The target is a leucine-rich repeat protein from Blautia luti. Its site is a patch of neighboring loops where asparagine, threonine and charged residues lie among valines and isoleucines, and the binder is a nanobody. Nothing here has been tested experimentally: all structures and effects on binding are computed.

Target sequence: MSLRTVTIGKNVTIIGTNAFYGCKKLSKVNGANNVVKIGNSSFTNCGSLSSITVSETVRIIGKQAFYNCKNFKTITIKTSALSTKTIGSNAFTGTYKKPTIKVPAKQMKTYKKLFGLKGMSSKAIYKK

Starting nanobody sequence: QVQLQESGGGLVQPGGSLRLSCTASESLSSFVVMGWYRQISGKERELVARIWIGYGGTDYSDSVKGRFTITRDNTKNTVYLQMNSLKRGDTAVYYCNALRLRGLDLDNIWGQGTQVTVSS

Predicted starting complex, target first:
Amino acid sequence: MSLRTVTIGKNVTIIGTNAFYGCKKLSKVNGANNVVKIGNSSFTNCGSLSSITVSETVRIIGKQAFYNCKNFKTITIKTSALSTKTIGSNAFTGTYKKPTIKVPAKQMKTYKKLFGLKGMSSKAIYKK
Amino acid sequence: QVQLQESGGGLVQPGGSLRLSCTASESLSSFVVMGWYRQISGKERELVARIWIGYGGTDYSDSVKGRFTITRDNTKNTVYLQMNSLKRGDTAVYYCNALRLRGLDLDNIWGQGTQVTVSS
Repeated sequence: MSLRTVTIGKNVTIIGTNAFYGCKKLSKVNGANNVVKIGNSSFTNCGSLSSITVSETVRIIGKQAFYNCKNFKTITIKTSALSTKTIGSNAFTGTYKKPTIKVPAKQMKTYKKLFGLKGMSSKAIYKK
Repeated sequence: QVQLQESGGGLVQPGGSLRLSCTASESLSSFVVMGWYRQISGKERELVARIWIGYGGTDYSDSVKGRFTITRDNTKNTVYLQMNSLKRGDTAVYYCNALRLRGLDLDNIWGQGTQVTVSS
């Protein structure tokens, strides 16, 4: 698939299972401000995806959602509502070795542990 | 099974006001987003207003901005739509809608609808 940029519409609350699976040239995702669920394997093997913002509305990150996003250098997490029950297994497995992860200040310690359990690199840098 | 019950519809003159209520059968904390859609006769159901339960943000369609206000009362499990400066074009069946979080799943729940008629 040759898609490089996607804009998620205002009325989209679910990025479906496998929606961008294997989109190796996808580098930019815009407009995901109303997403509630990032579906299973939705960005698996998006090797050019370097950053994403997970909006305040997100409650669910599916199994393997960002699996093998090898260039995934920057992740901004605005939602405070994630837990072990709402992030699927291996959601961040195979991402960048030392990504920068911006998280809400109140969730810093909790999200560091949580994302590690879901495959995030132990070398990731967590910032406010 | 979770239920949404609308009330407050009725007949009103142009320029008038109504307040719709949508009461959930459980705590609003179970929901991600709640709001109203409307179906004008002969048209598809369209978003009117919604409120994001967690972070509190609101969205309005352009046709109602400045005239309608969505609010909530967590102690009554109720979301309100205050409709001011009503126009004949606001005549529709208004449906309450909610997305309910269940682990990795979402339930899309609709009320039965309440009629709003704007007529002189």

Residues are numbered sequentially along each chain, not by an antibody scheme. Initially, Val32 in the binder's CDR1 rests against target Val36 and Arg59. In CDR2, Arg50 hydrogen-bonds to the target's Lys10 backbone, while Trp52 and Tyr55 together cover target Asn34, Val36, Glu56 and Thr57. CDR3 supplies three leucines, at positions 99, 101 and 106, as well as Leu104, whose backbone bonds to target Lys37.

## Candidate 1: Leu104Phe and Leu106Phe

The CDR3 mutations Leu104Phe and Leu106Phe are together predicted to be deleterious relative to the starting design. Leu104 lies against target Ile60 and Thr86, and Leu106 against Ile14, Val36 and Ile60. The rings may be too bulky, but the mutant cannot be placed reliably on the target, so its contacts are unknown.

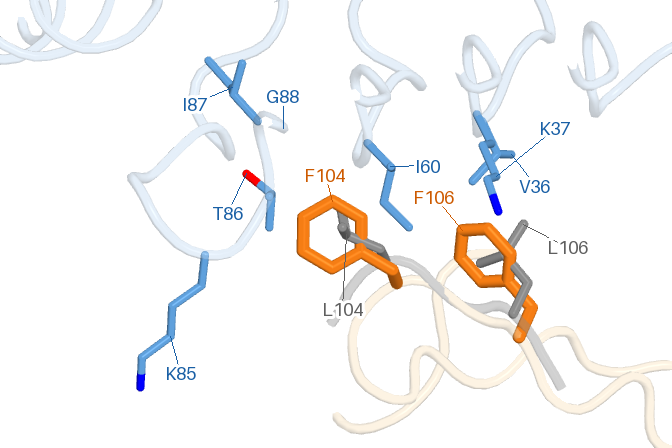
Leu104Phe and Leu106Phe, with old side chains in gray, new ones in orange, and target residues including Val36, Ile60 and Thr86 in blue. The close-ups each come from a single predicted structure, whose polar contacts are dashed; the text follows the consensus of the predictions, so the two can differ.

## Candidate 2: Gly54Ser and Gly57Lys

Gly54Ser with Gly57Lys, both in CDR2, is favored by the calculation. The glycines offer almost no contact, whereas Ser54 hydrogen-bonds to target Arg59 and Lys57 to target Asn34. Binder Tyr55 also gains bonds to the target's Arg59 and Glu56 backbone. Supplying partners for these polar groups plausibly helps, though neither mutation can be credited alone. Both are carried forward.

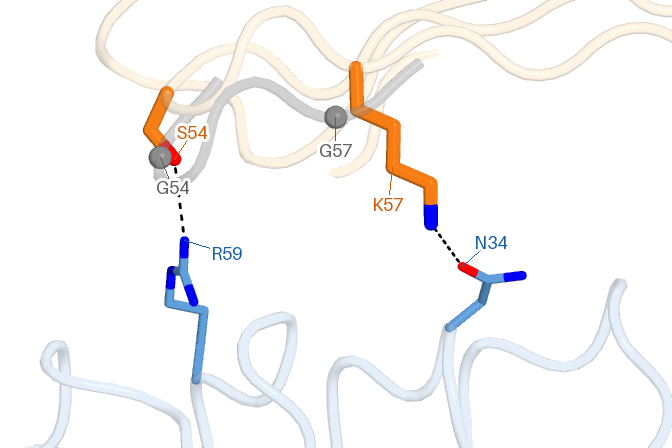
Gly54Ser and Gly57Lys beside target Asn34 and Arg59.

## Candidate 3: Trp52Arg and Tyr55Ser

Compared with the best design so far, Trp52Arg plus Tyr55Ser is strongly disfavored. The original CDR2 rings cover target Asn34, Val36, Glu56 and Thr57, and no dependable arrangement emerges without them. Flexible arginine and small serine probably cannot replace their broad packing surfaces.

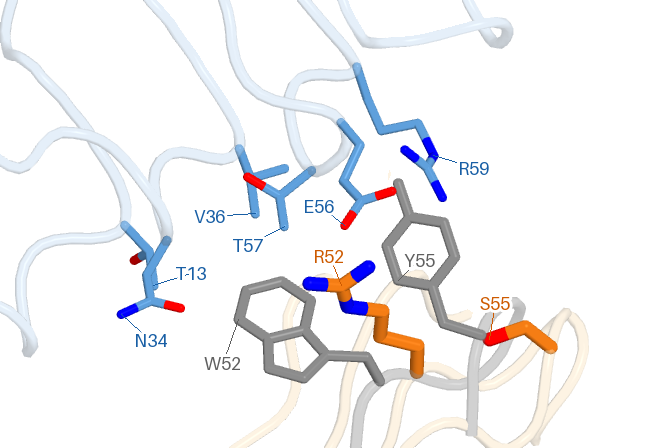
Trp52Arg and Tyr55Ser with target Asn34, Val36, Glu56 and Thr57.

## Candidate 4: Tyr55Arg and Leu104Tyr

The calculation disfavors Tyr55Arg combined with Leu104Tyr. Arg55 forms a salt bridge with target Glu56 but lacks the tyrosine's hydrogen bonds, and binder Ser54 and Lys57 lose theirs. In CDR3, Tyr104 bonds to the target's Thr84 backbone while giving up the bond to Lys37. The new interactions apparently do not repay these losses.

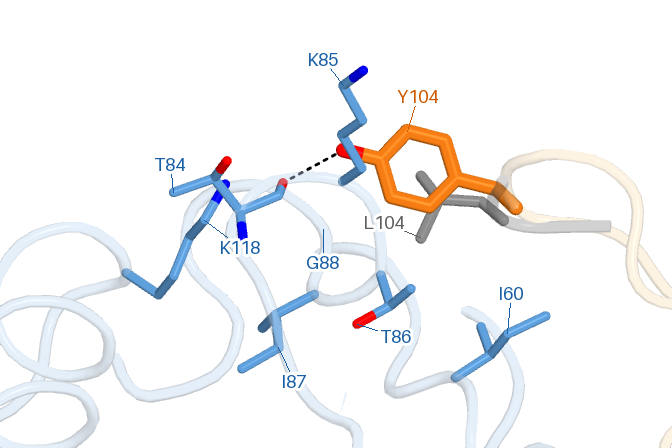
Leu104Tyr near target Thr84, Lys85, Thr86 and Gly88.

## Candidate 5: Arg50Asn and Asp105Ser

Arg50Asn in CDR2 and Asp105Ser in CDR3 are jointly predicted to be deleterious. The shorter Asn50 loses the bond to the target's Lys10 backbone, and Ser105 no longer brushes target Lys37. Lost reach or lost charge could be responsible, despite a new salt bridge between binder Asp62 and target Lys10.

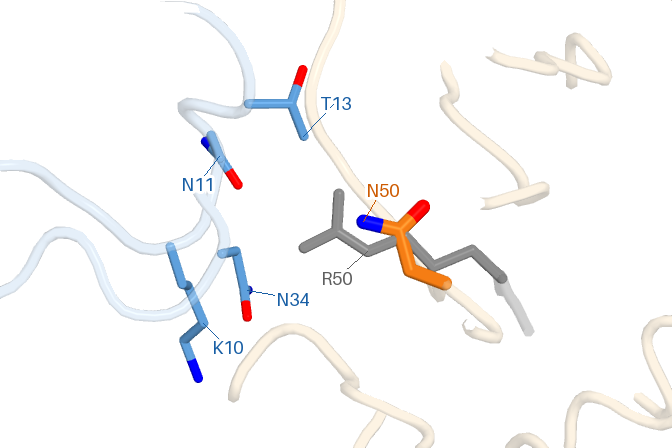
Arg50Asn with target Lys10, Asn11, Thr13 and Asn34.

## Candidate 6: Asp59Tyr

The binder mutation Asp59Tyr, in CDR2, is predicted to be highly beneficial. Aspartate only grazes target Asn34, but tyrosine packs against target Lys10 and Asn11. Binder Arg50 now bonds to the target's Asn11 backbone and rests on Thr13, and binder Lys57 gains a bond to the target's Asn33 backbone.

A ring can lie along the hydrocarbon stem of a lysine or the flat amide of an asparagine. This added packing and the adjustments around it seem to outweigh the loss of hydrogen bonds to target Arg59. Tyr59 is kept.

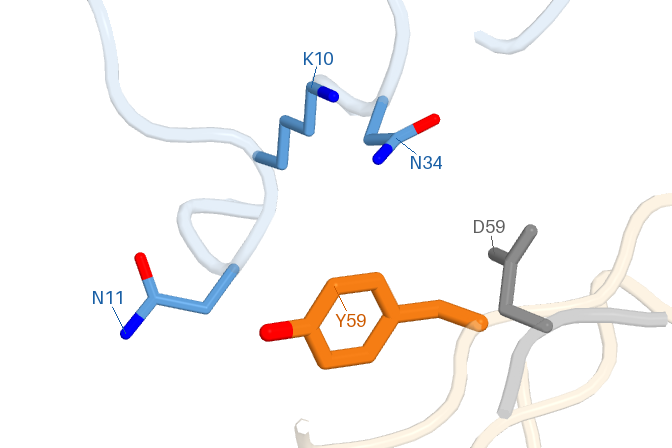
Asp59Tyr beside target Lys10, Asn11 and Asn34.

## Candidate 7: Asp105Gln

Asp105Gln is disfavored against the new best design so far. Both side chains make only glancing contact with target Lys37 and Ile60, so the contacts do not explain the result. One possibility is that aspartate attracts the positive lysine from a distance.

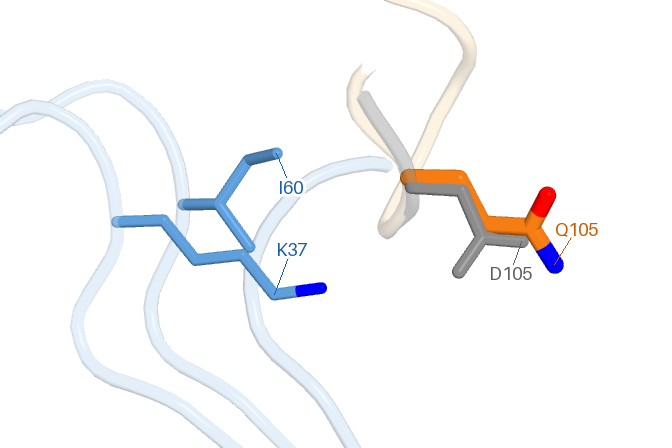
Asp105Gln near target Lys37 and Ile60.

## Candidate 8: Lys57Asp

The charge reversal Lys57Asp is predicted to be severely deleterious. Lysine bonds to target Asn34 and the Asn33 backbone, while the mutant's placement is uncertain. Aspartate cannot donate such hydrogen bonds, and its negative charge may be unwelcome near carbonyl oxygens.

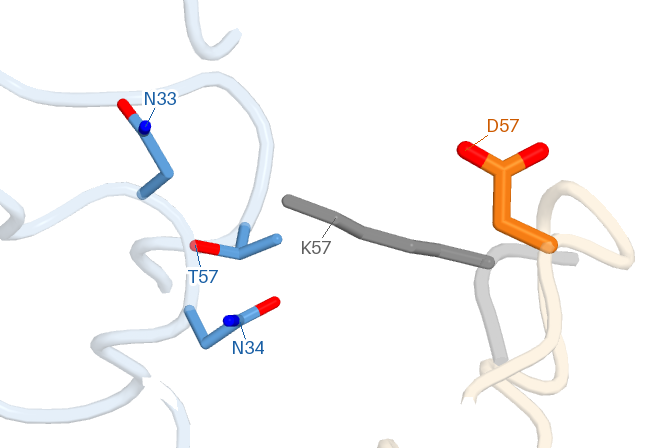
Lys57Asp with target Asn33, Asn34 and Thr57.

## Candidate 9: Ser54Glu and Tyr59Asp

Pairing Ser54Glu with Tyr59Asp is strongly disfavored by the calculation. Glu54 gains a salt bridge to target Arg59, but Asp59 gives up the packing on target Lys10 and Asn11, and binder Arg50 returns to its earlier partner. Because this reverses candidate 6, the missing ring is the likelier cause.

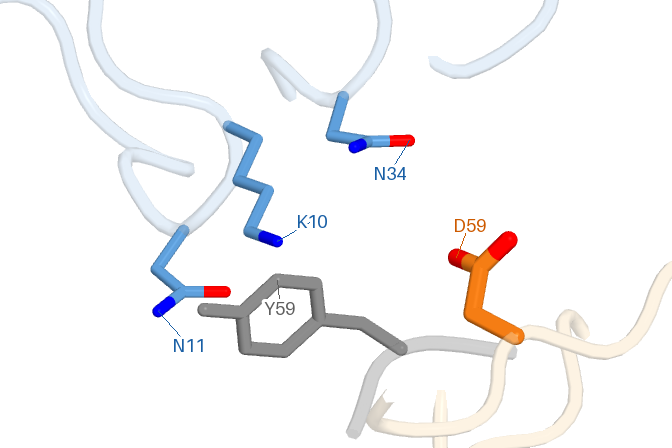
Tyr59Asp beside target Lys10, Asn11 and Asn34.

## Candidate 10: Arg50Leu

On its own, Arg50Leu is predicted to be highly deleterious. Arginine bonds to the target's Asn11 backbone and lies against Thr13, whereas leucine scarcely reaches Thr13. The position appears to need a long side chain that can donate a hydrogen bond.

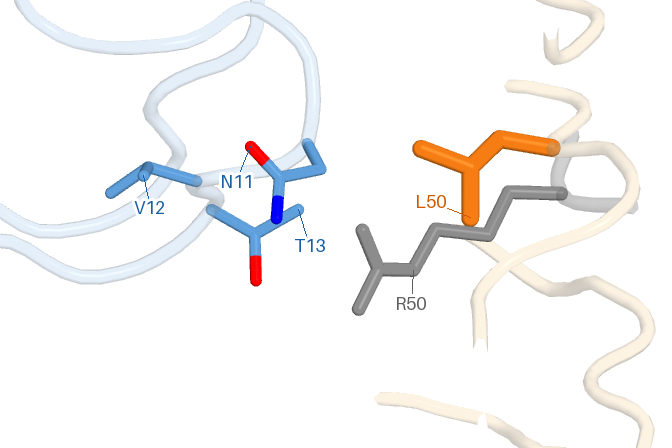
Arg50Leu with target Asn11, Val12 and Thr13.

## Candidate 11: Phe31Leu and Leu101Val

Together, Phe31Leu in CDR1 and Leu101Val in CDR3 are predicted to be beneficial. Position 31 has no lasting target contact in either form. Val101 keeps leucine's packing on target Ile60 and adds Arg59, to which binder Ser54 bonds again. The compact valine may fit better here, although an indirect effect of Leu31 is also possible. Both mutations join the best design so far.

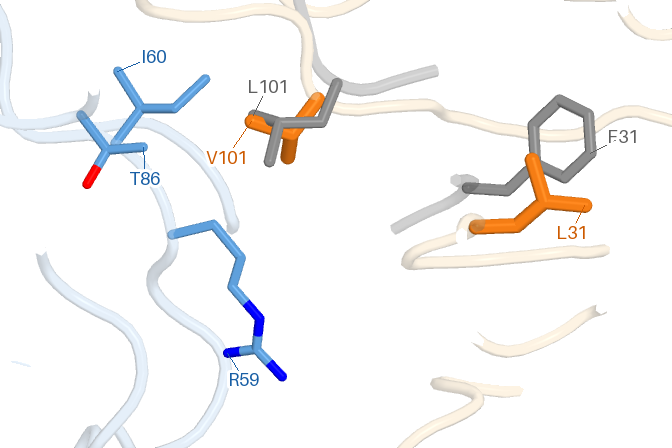
Leu101Val and Phe31Leu with target Arg59, Ile60 and Thr86.

## Candidate 12: Tyr55Trp and Leu104Phe

The calculation strongly disfavors Tyr55Trp with Leu104Phe. Locally, little changes: Trp55 still rests on target Glu56, and Phe104 retains leucine's contacts while adding target Lys85. Farther away, binder Arg50 and Tyr59 lose their packing on target Thr13 and Asn11, respectively. The larger rings may shift the whole nanobody.

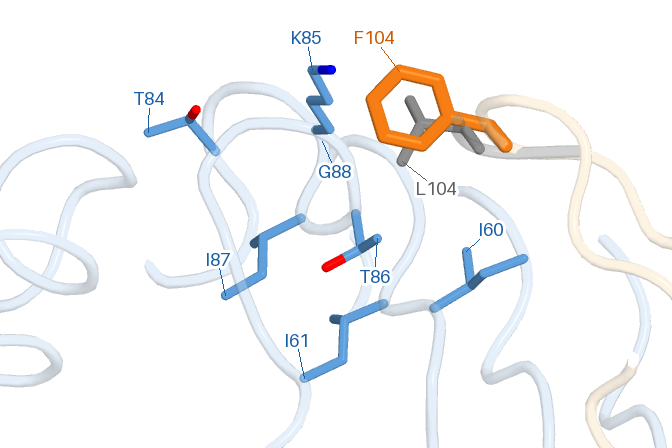
Leu104Phe near target Lys85, Thr86, Ile87 and Gly88.

## Candidate 13: Lys57Asn

Lys57Asn is predicted to be neutral, and lysine stays. The hydrogen bonds to target Asn33 and Asn34 give way to faint contacts, suggesting that they contribute little overall. The penalty for aspartate in candidate 8 therefore more likely reflects its negative charge.

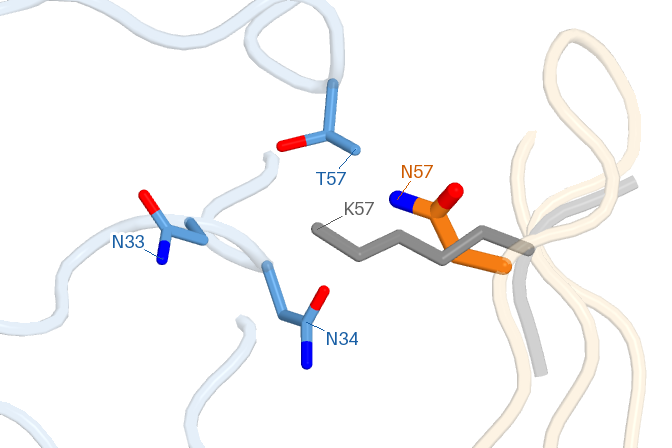
Lys57Asn with target Asn33, Asn34 and Thr57.

## Candidate 14: Asp105Glu

Asp105Glu is neither favored nor disfavored, and is not adopted. Like aspartate, glutamate only skims target Lys37 and Ile60. Since the similarly sized but uncharged glutamine is disfavored, charge seems to matter more than length here.

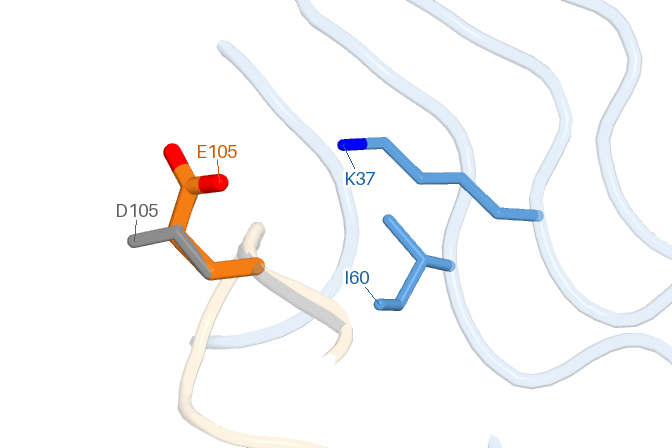
Asp105Glu near target Lys37 and Ile60.

## Candidate 15: Val33Phe

In CDR1, Val33Phe is predicted to be strongly deleterious. Valine hardly meets target Val36, while phenylalanine reaches target Thr13. However, binder Arg50 loses its hold on target Asn11 and Thr13, and binder Tyr59 no longer packs against target Lys10. The ring appears to crowd out more valuable interactions.

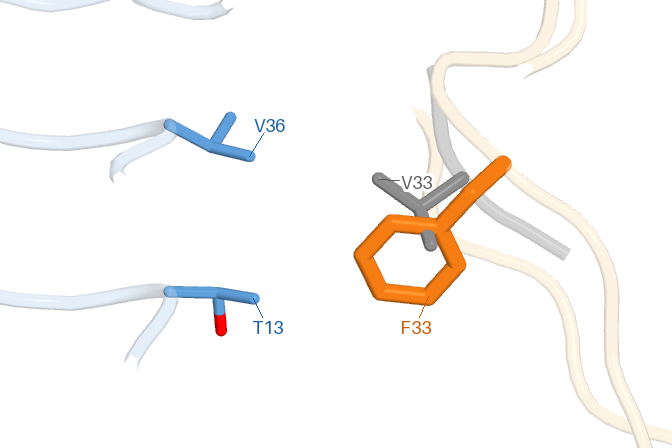
Val33Phe with target Thr13 and Val36.

## Candidate 16: Arg50Leu

Arg50Leu, now made in the design carrying Leu31 and Val101, is again disfavored, though less sharply. The bond to the target's Asn11 backbone disappears and contact with Thr13 fades. As in candidate 10, binder Leu47 gains packing on target Asn11, apparently too little to compensate.

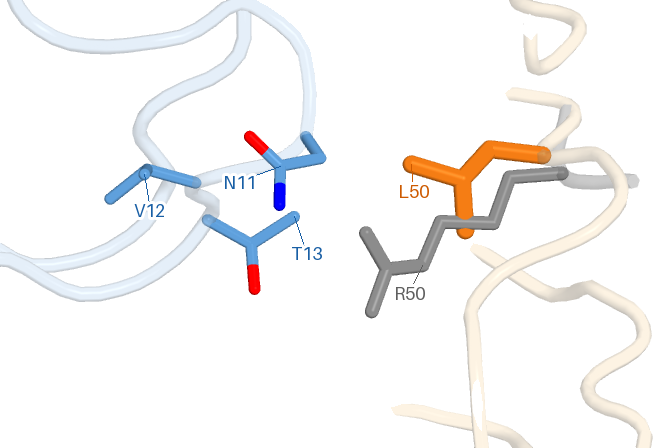
Arg50Leu beside target Asn11, Val12 and Thr13.

## Candidate 17: Leu99Arg and Leu106Val

The CDR3 pair Leu99Arg and Leu106Val is predicted to be deleterious. Arg99 trades packing on target Thr13 for a hydrogen bond. Val106 meets target Lys37 instead of the nonpolar cluster of Ile14, Val36 and Ile60. Reduced hydrophobic burial at either position could account for the decline.

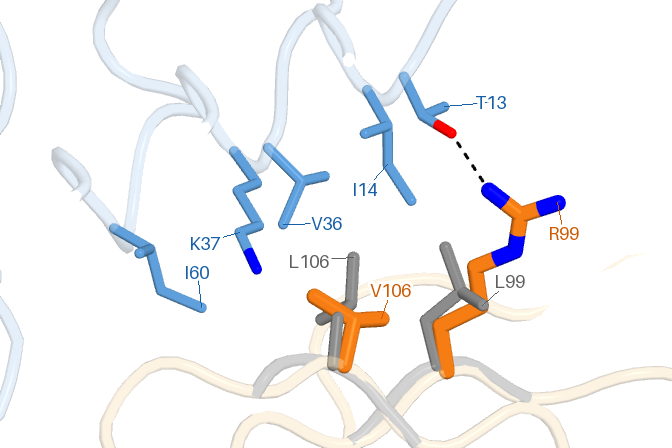
Leu106Val and Leu99Arg with target Thr13, Ile14, Val36, Lys37 and Ile60.

## Candidate 18: Arg50Tyr and Leu99Glu

Arg50Tyr with Leu99Glu is heavily disfavored by the calculation. Tyr50 still lies against target Thr13 but makes no bond to the Asn11 backbone. Glu99 exchanges packing on Thr13 for a hydrogen bond, and binder Leu106 loses its packing on target Ile60. Losing arginine probably contributes, as with Arg50Leu, but the two effects cannot be separated.

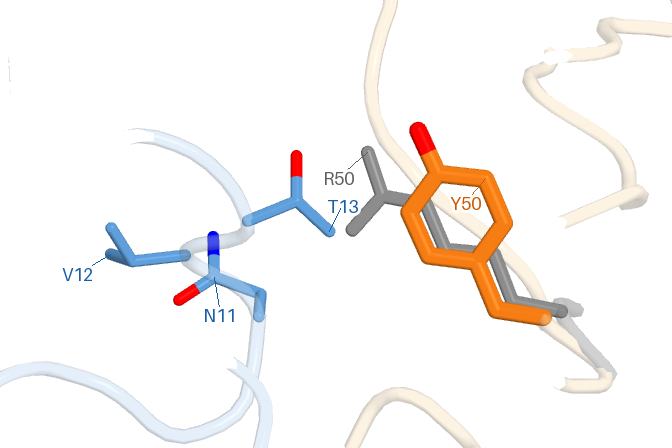
Arg50Tyr near target Asn11, Val12 and Thr13.

## The resulting design

Candidate 11 is the best design overall and is strongly favored over the start by the calculation. It carries Phe31Leu, Gly54Ser, Gly57Lys, Asp59Tyr and Leu101Val, and its interface is predicted with confidence.

Final sequence: QVQLQESGGGLVQPGGSLRLSCTASESLSSLVVMGWYRQISGKERELVARIWISYGKTYYSDSVKGRFTITRDNTKNTVYLQMNSLKRGDTAVYYCNALRVRGLDLDNIWGQGTQVTVSS

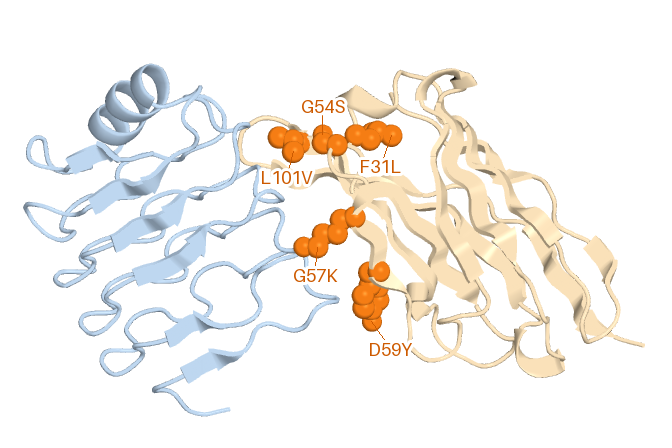
The final complex, with the target in pale blue, the binder in pale orange, and side chains that differ from the start as orange spheres.

Against the target loop from Lys10 to Thr13, the predictions favor tyrosine at binder position 59 for packing and arginine at 50 for reaching the backbone. These preferences have the clearest support, since each is isolated by a single mutation. Single mutations also favor valine over a bulky ring at binder position 33, lysine or asparagine over aspartate at 57, and an acidic residue at 105.

The remaining preferences come from paired mutations and are less certain. In CDR2, the predictions favor the rings of Trp52 and Tyr55 over target Asn34, Glu56 and Thr57, with Ser54 bonding to target Arg59. In CDR3, they favor aliphatic side chains: Leu99 on target Thr13, Val101 on Arg59 and Ile60, Leu104 along Thr86 to Gly88, and Leu106 on Ile14, Val36 and Ile60. Every candidate with an aromatic residue at 104 or a charge at 99 is disfavored. More generally, the predictions argue against gaining a salt bridge or extra packing at the expense of the contacts made by binder Arg50 and Tyr59.